The target is 3-dehydroquinate dehydratase from the Terrabacteria group, and the binder is a nanobody.

Target sequence: MKIAIIHGPNLNMLGKRSKEHYGILTLDEICDMIIEKFPSVDFIFFQSNHEGQIIDFIQDVYVDGLVINAGAYTHTSIAIRDALEILTIPKIEVHLSNIYLREPFRHTNYIKDVVLKTFYGEKELSYLKGIQFLVEKIQEIK
Starting nanobody sequence: QVQLQESGGGLVQAGGSLRLSCAASGNAYPLYRLGWYRQAPGKEREFVAAITRLGRTNYADSVKGRFTISRDNAKNTVYLQMNSLKPEDTAVYYCASGGTEYWGQGTQVTVSS

This is the structural model for those sequences.
């Protein structure tokens, strides 16, 4: 089983951002936690600050399922939304913070309608819950 | 884009040592976990060892205690120190990214008895 995990802009700076919103873990620590929790899954990690690079990755990826935390592009990028819509594999969205308790401009979510489910507001636990859900969905289709 | 280039293969006597290198370039997160696979003539490619950017290591049982994987994050380079080599270790050794999405060209290791 192969799962891609995509991180959008500024998520490479986790550990140096608001601990209230994003927690204390770095992106590397989140990746290690994911590998440890799901040792039978073959993960492909990708992070970019560049919208076009995220789109190019989505177009070229060959996996059983996909996890995305698009960062700020969640609220602004129809282009990423449209790239995700092309994929027929199961997809889920993750956020570290509860975006609906933050600034009003974070309440628009262009990604939610092209994924199976959005997991948010539990920091790194949102990843574990989201990936568990995705693994079960991949197994149901097989 | 990710590029992986192996070096350090060669011919060595049984009981000897070799050190393989894998120079990696490209996007940081496809390179988060790097590893070594090997393929002997007429056999399937098999896992040897892997390491994450934080230093988490995994080894195949057949190489535990003899091989050591290490990583220099500043150089984006992974090393495989192979000690107490046996003829059974003869193979082409490949560097690979996590998910086996990207592969190097391979480097030949030949262990003579």
């Amino acid at each position: 089983m192969k799962i891609a995990i995509i991180h959008g802009p500024n998520l490479n700076m986790l550990g140096k951002r608001s601990k209230e919103h994003y927690g204390i873990l770095t992106l590397d620590e989140i990746c290690d936690m994911i590998i440890e929790k799901f040792p039978s899954v073959d993960f492909i990690f990708f992070q970019s600050n560049h919208e076009g690079q995220i789109i190019d990755f989505i177009q070229d990826v060959y996996v059983d399922g996909l996890v995305i935390n698009a960062g700020a592009y969640t609220h602004t990028s129809i282009a990423i939304r449209d790239a995700l819509e092309i994929l027929t594999i199961p997809k889920i969205e993750v956020h570290l913070s509860n975006i609906y308790l933050r600034e009003p401009f974070r309440h628009t979510n262009y990604i939610k309608d092209v994924v199976l489910k959005t997991f948010y507001g539990e920091k790194e636990l949102s990843y574990l819950k989201g990936i568990q859900f995705l693994v079960e969905k991949i197994q149901e289709i097989k | 884009q990710v590029q992986l280039q192996e070096s350090g293969g060669g011919l060595v006597q049984a009981g000897g040592s070799l050190r393989l290198s894998c120079a990696a370039s490209g996007n940081a997160y496809p390179l988060y976990r790097l590893g070594w696979y090997r393929q002997a003539p007429g056999k399937e490619r098999e896992f040897v060892a892997a390491i994450t950017r934080l230093g988490r290591t995994n080894y195949a049982d057949s190489v535990k205690g003899r091989f050591t994987i290490s990583r220099d994050n500043a150089k984006n380079t992974v090393y495989l120190q192979m000690n107490s080599l046996k003829p059974e270790d003869t193979a082409v050794y490949y560097c690979a990214s996590g998910g086996t999405e990207y592969w190097g060209q391979g480097t030949q290791v030949t262990v003579s008895s």

Every structure and every binding outcome described here is computed, not measured at the bench.

The first variant carries R53→L in CDR2. In the starting design, R53 lies against D28 on a target helix and forms a salt bridge with it. Computed binding goes down sharply, so the starting design remains the running best. The model no longer places L53 reliably, so its new contacts can't be read. A likely reason is charge: leucine can't pair with the acidic D28 as arginine does.

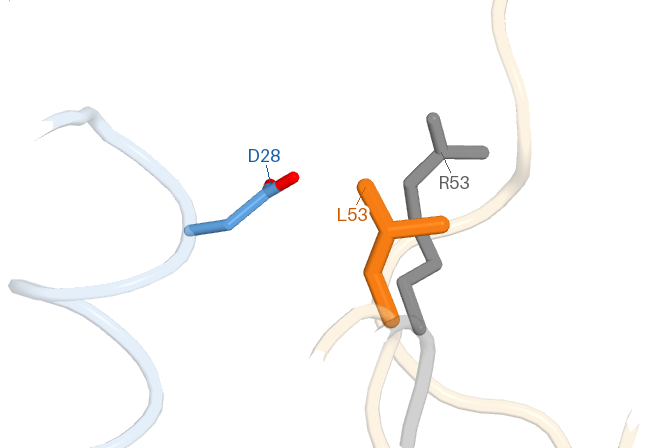
R53→L beside target residue D28, with the old side chain in gray, the new one in orange and the target in blue. Here and below, any dashes link polar atoms that lie close in one sampled model; the text follows the consensus of the predictions, so the two can differ.

The next variant changes another CDR2 arginine, R56→L. R56 forms salt bridges with D32 and E36, two acidic residues on a target helix, and also rests against E36. The predicted effect is positive, and L56 is carried forward in the running best. The leucine gives up both salt bridges but lies against D32, I35 and E36. The gain probably reflects nonpolar contact with I35, which outweighs the lost charge pairing in the prediction.

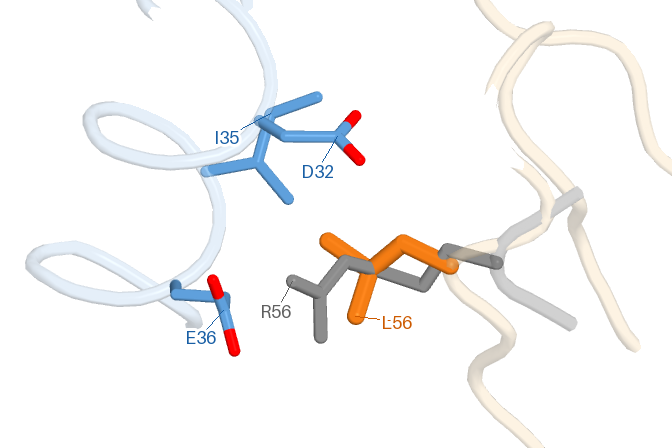
R56→L beside target residues D32, I35 and E36.

In CDR3, G98→A adds a single methyl group. G98 makes only marginal contact with D42, F43 and I44 on a target strand. The predicted effect is neutral, and the running best keeps G98. A98 has the same slight contacts with the same three residues, which fits so small a change in size.

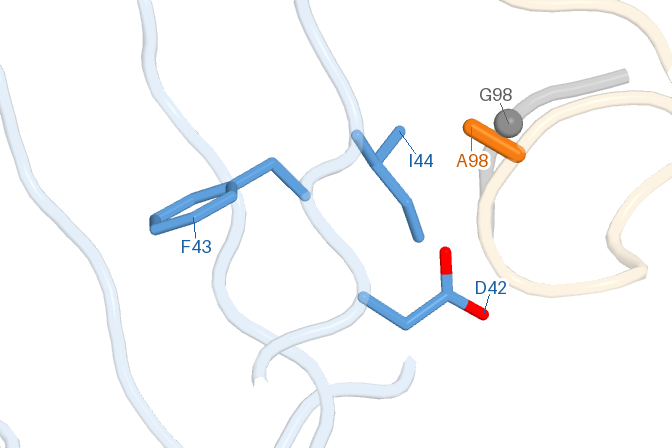
G98→A beside target residues D42, F43 and I44.

One position along, the variant is G99→N. The backbone of G99 hydrogen-bonds to K2 and D42, and also to the backbone of F43. This variant is expected to be a weaker binder, so G99 stays. N99 has no steady contact with the target, and all of those backbone bonds are gone. Nearby, the binder's Y32 trades its hydrogen bond to the backbone of D28 for one to the backbone of D32. Asparagine's added bulk may be what disturbs the strand contact.

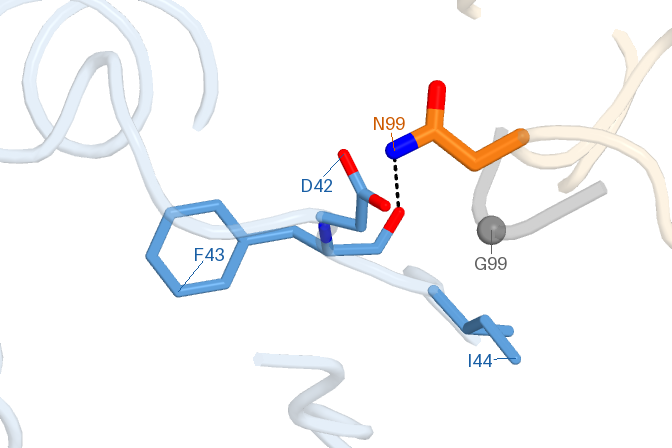
G99→N beside target residues D42, F43 and I44.

Three swaps come together in the next variant: L56→D and N58→I in CDR2, and T100→N in CDR3. L56 lies against D32, I35 and E36; N58 only grazes I35; T100 hydrogen-bonds to K2. The combination is expected to hurt badly, and none of it is kept. No reliable placement emerges for the three new residues, so the loss can't be divided among them. One plausible contributor is D56, which would put a negative charge near the acidic D32 and E36.

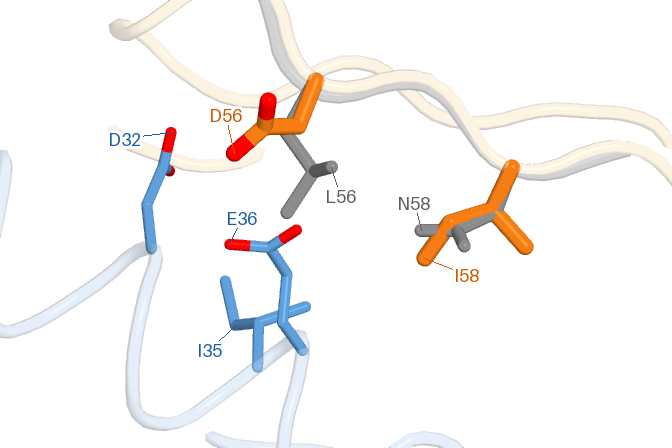
L56→D and N58→I laid onto the earlier design's pose, beside target residues D32, I35 and E36.

Another CDR3 triple follows: G98→A, T100→K and E101→Q. G98 again has only slight contact with D42, F43 and I44, T100 hydrogen-bonds to K2, and E101 just reaches I44 and F57. Computed binding goes up, and all three swaps join the running best. A98 keeps its light contacts, K100 loses the bond to K2 and now touches D42 only lightly, and Q101 lies more fully against I44. Since G98→A alone is neutral, the gain probably depends on K100, Q101 or both; the trial doesn't separate them.

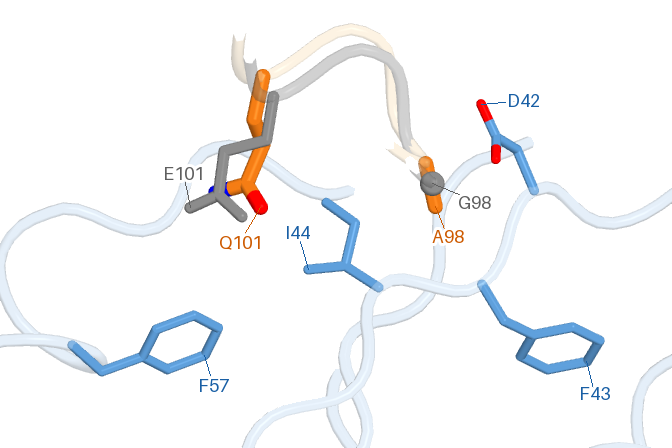
G98→A and E101→Q beside target residues D42, F43, I44 and F57.

The next variant alters three residues: Y29→R and Y32→T in CDR1, and L54→H in CDR2. Y29 lies against L27, C31, F45, F46 and Q47 and hydrogen-bonds to D28. Y32 touches D28, C31, D32, I35 and F45, with hydrogen bonds to D32 and to the backbone of D28. L54 rests on D28, E29 and D32. The predicted effect is strongly negative, and the running best stands. The model can't place the new side chains with confidence. Losing two large aromatic rings at once is a likely part of the cause, though the individual shares are unknown.

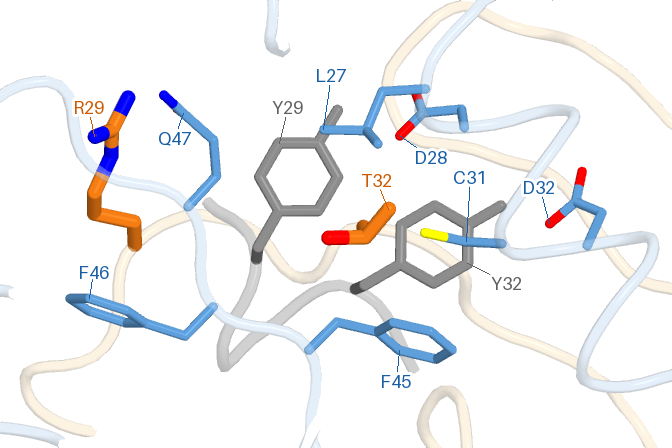
Y29→R and Y32→T beside target residues L27, D28, C31, D32, F45, F46 and Q47.

Y32 changes again in a variant with Y32→L, T52→S in CDR2 and A98→P in CDR3. Y32 has the broad contacts just described, T52 hydrogen-bonds to D32, and A98 lightly touches D42, F43 and I44. This variant is expected to be a far weaker binder, and all three original residues remain. Its interface isn't modelled reliably. Leucine can't make the hydrogen bonds of Y32, which may contribute, but the other two swaps could matter just as much.

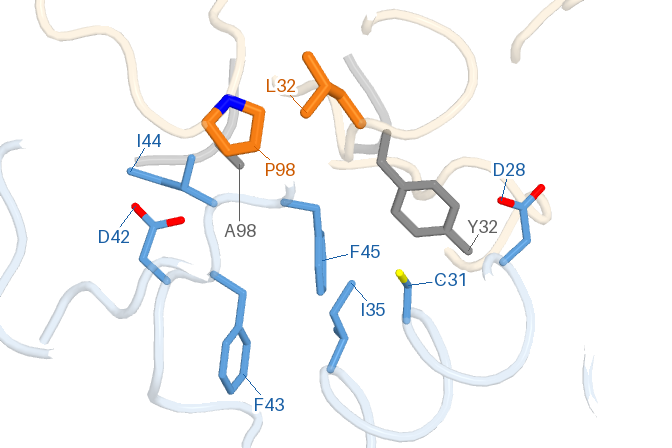
Y32→L and A98→P laid onto the earlier design's pose, beside target residues D28, C31, I35, D42, F43, I44 and F45.

L54→V is tried alone. L54, in CDR2, lies against D28, E29 and D32 on the target helix. Computed binding drops by a large margin, and L54 stays in the running best. Valine is also nonpolar but smaller, so it may fill the space less well. That is tentative: V54 has no dependable placement, and the contacts alone don't explain so large a loss.

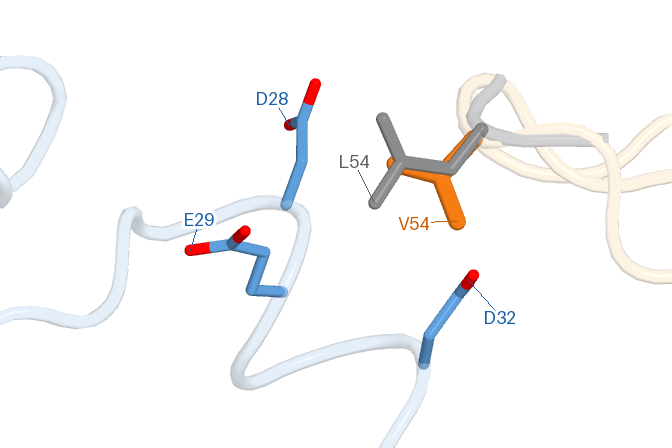
L54→V laid onto the earlier design's pose, beside target residues D28, E29 and D32.

A98→V enlarges the small CDR3 residue that lightly touches D42, F43 and I44. The swap is expected to hurt a great deal, so A98 remains. V98 still has slight contact with D42 and F43 but not I44. Around it, G99 loses its backbone hydrogen bond to D42 and Q101 leaves I44, while the binder's R33 comes to rest against I35. The extra bulk of valine probably crowds this spot and unsettles its neighbors.

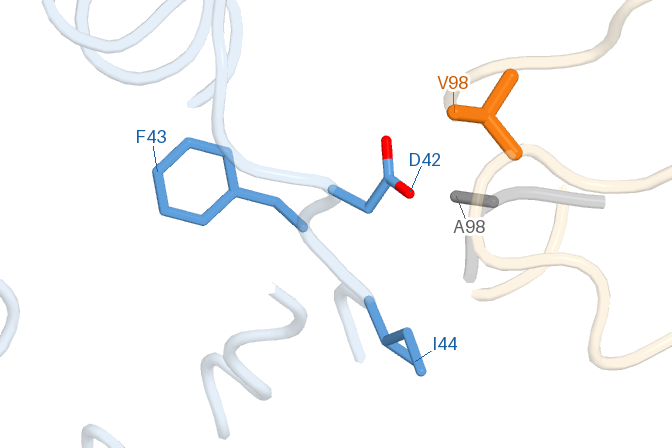
A98→V beside target residues D42, F43 and I44.

G99→S tests a small polar residue where the glycine backbone hydrogen-bonds to K2 and D42. Binding is predicted to fall heavily, and G99 is retained. S99 keeps the backbone bond to K2 and lies against I44, but the bond to D42 is gone and Q101 no longer touches I44. N27 in CDR1 gains contact with F46 and a side-chain hydrogen bond to the backbone of Q47, without rescuing the prediction. Even serine's small side chain may be more than this position tolerates.

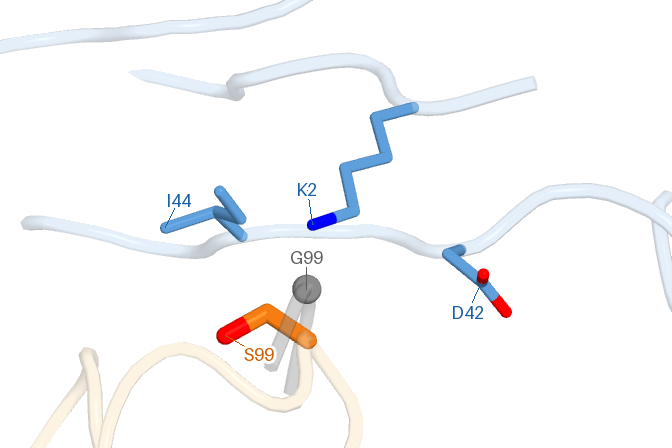
G99→S beside target residues K2, D42 and I44.

Back in CDR1, the variant is P30→L. P30 lies against F46 on a target strand. This one is expected to be a stronger binder, and L30 enters the running best. The leucine touches both F46 and F57, and its backbone hydrogen-bonds with that of F45. N27 also gains contact with F46 and a side-chain hydrogen bond to the backbone of Q47. Wider nonpolar contact with the two phenylalanines is a likely source of the gain.

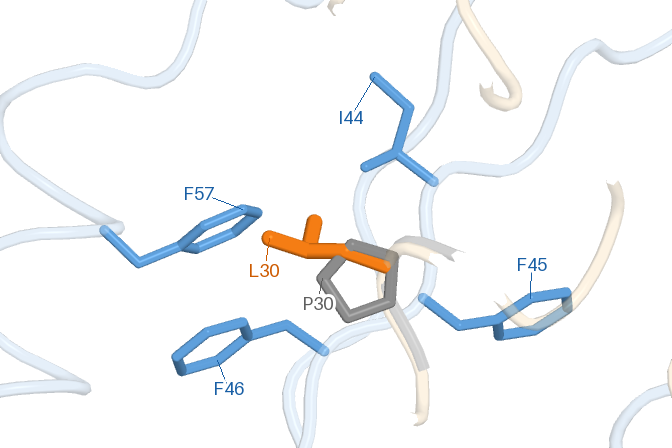
P30→L beside target residues I44, F45, F46 and F57.

The next variant joins R53→H and L56→Y in CDR2 with G99→D in CDR3. R53 forms a salt bridge with D28, L56 lies against D32, I35 and E36, and the backbone of G99 hydrogen-bonds to K2 and D42. Computed binding goes down steeply, leaving the running best unchanged. None of the three new residues is placed reliably. Histidine usually carries less positive charge than arginine, which could weaken the pairing with D28, but no single swap can be blamed.

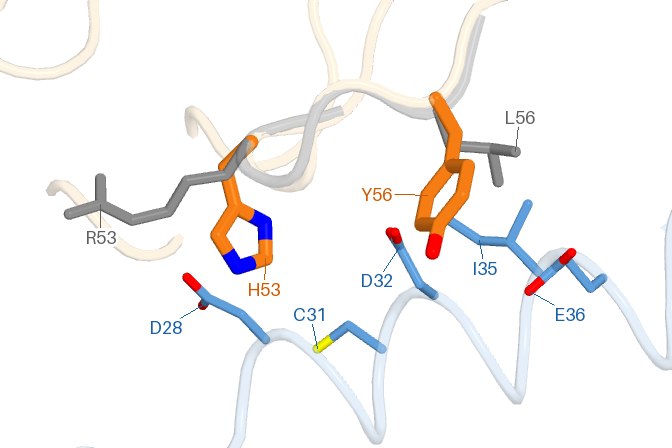
R53→H and L56→Y laid onto the earlier design's pose, beside target residues D28, C31, D32, I35 and E36.

L56→G removes the CDR2 side chain that lies against D32, I35 and E36. The predicted effect is negative, and L56 stays. G56 keeps only a faint contact with D32, and the binder's Y29 loses its contact with D28. The simplest inference is that the nonpolar side chain of L56 is doing useful work here.

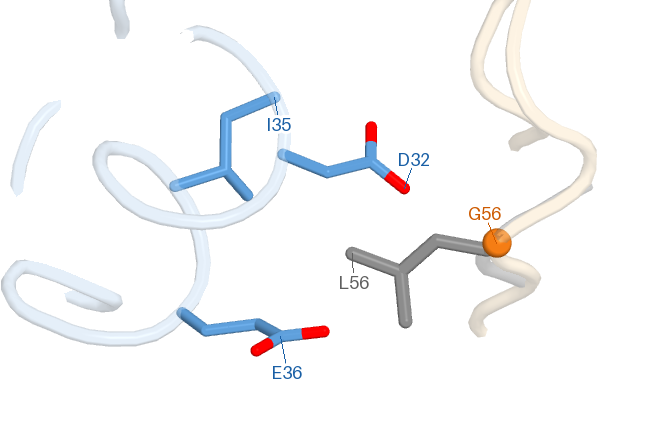
L56→G beside target residues D32, I35 and E36.

Three loops change in the variant with Y29→W in CDR1, T52→H in CDR2 and G99→D in CDR3. Y29 touches L27, D28, C31, F45, F46 and Q47 and hydrogen-bonds to D28; T52 hydrogen-bonds to D32; the backbone of G99 bonds to K2 and D42. The variant is expected to bind much more weakly, and none of its swaps is adopted. The new residues lack a trustworthy placement. Tryptophan is aromatic like tyrosine but larger, so size may play a part, though the combination hides each contribution.

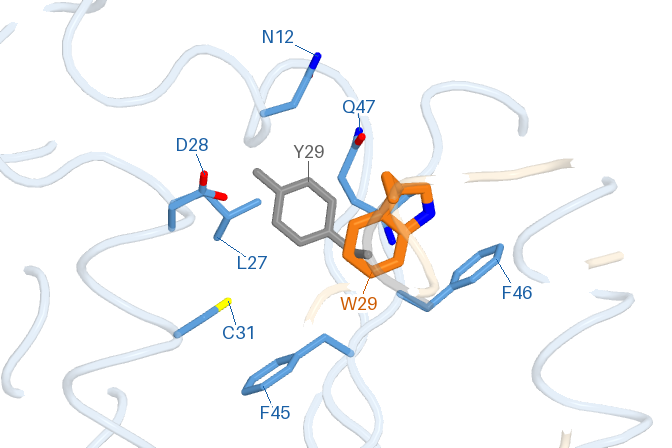
Y29→W laid onto the earlier design's pose, beside target residues N12, L27, D28, C31, F45, F46 and Q47.

Another triple combines L30→D, L56→R and A98→G. L30 touches F46 and F57 and shares a backbone hydrogen bond with F45, L56 lies against D32, I35 and E36, and A98 makes light contact with D42, F43 and I44. The prediction is strongly negative, and the running best holds. D30 only grazes F45 and F46, R56 contacts E36 through a salt bridge, and G98 keeps slight contact with F43 and I44. Y32 and T52 gain contact with D32 and K100 forms a salt bridge with D42, but G99 loses its backbone bond to D42. A charged aspartate suits the phenylalanines poorly, which may explain part of the loss.

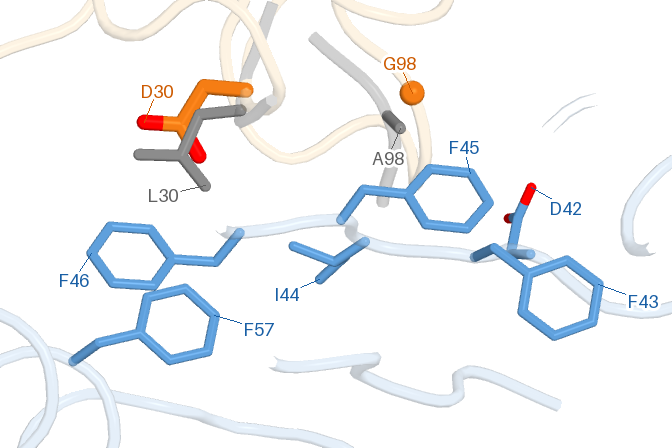
L30→D and A98→G beside target residues D42, F43, I44, F45, F46 and F57.

G99→Y places a large aromatic residue where the glycine backbone hydrogen-bonds to K2 and D42. Computed binding goes down, and G99 is kept. Y99 lies against D42 and F43, but both backbone bonds disappear. The new aromatic contact apparently doesn't make up for them, and the side chain's size is the likely obstacle.

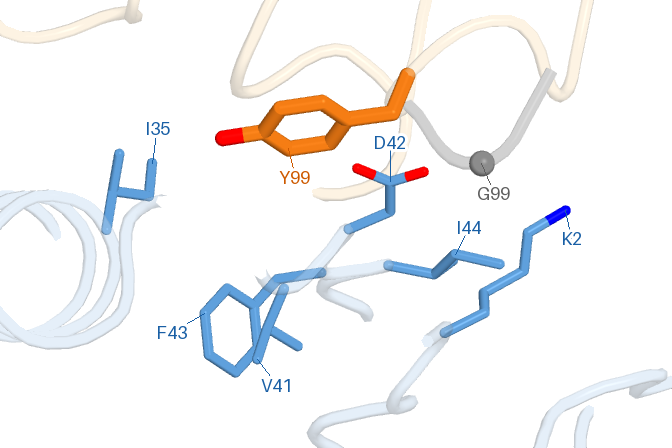
G99→Y beside target residues K2, I35, V41, D42, F43 and I44.

The overall best design carries P30→L, R56→L, G98→A, T100→K and E101→Q, and is predicted to bind far better than the starting nanobody.

Final nanobody sequence: QVQLQESGGGLVQAGGSLRLSCAASGNAYLLYRLGWYRQAPGKEREFVAAITRLGLTNYADSVKGRFTISRDNAKNTVYLQMNSLKPEDTAVYYCASAGKQYWGQGTQVTVSS

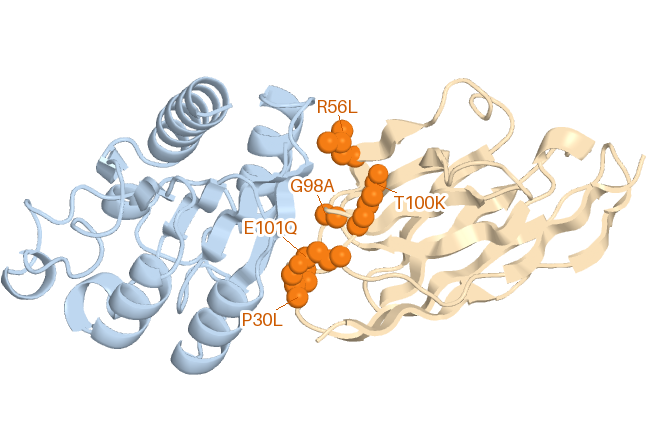
The whole final complex, with the target in pale blue, the binder in pale orange and the side chains that differ from the start as orange spheres.

The predictions favor a binder that combines nonpolar contact, selective charge pairing and a compact CDR3. At position 30, leucine suits the patch formed by F46 and F57; aspartate appears only in a failing combination. At 56, leucine beats both arginine and glycine in direct comparisons, so a nearby acidic residue doesn't always call for a positive charge. At 53, however, arginine opposite D28 is favored over leucine, and histidine fares badly in company with other swaps.

Leucine is also preferred at 54, where even valine is predicted to cost a lot. Y29 and Y32 carry broad contacts and hydrogen bonds, so keeping both is the cautious choice, although their replacements were never tested alone. The same doubt covers T52, which hydrogen-bonds to D32.

In CDR3, position 98 should stay small: glycine and alanine are equivalent in the one direct comparison, while valine is strongly disfavored. Position 99 should remain glycine, because asparagine, serine and tyrosine each lower predicted binding alone, and each loses the backbone bond to D42. Lysine at 100 and glutamine at 101 are supported only as a pair alongside A98. Above all, the predictions advise against bulk at 98 and 99, and against giving up the arginine at 53 or the leucines at 54 and 56.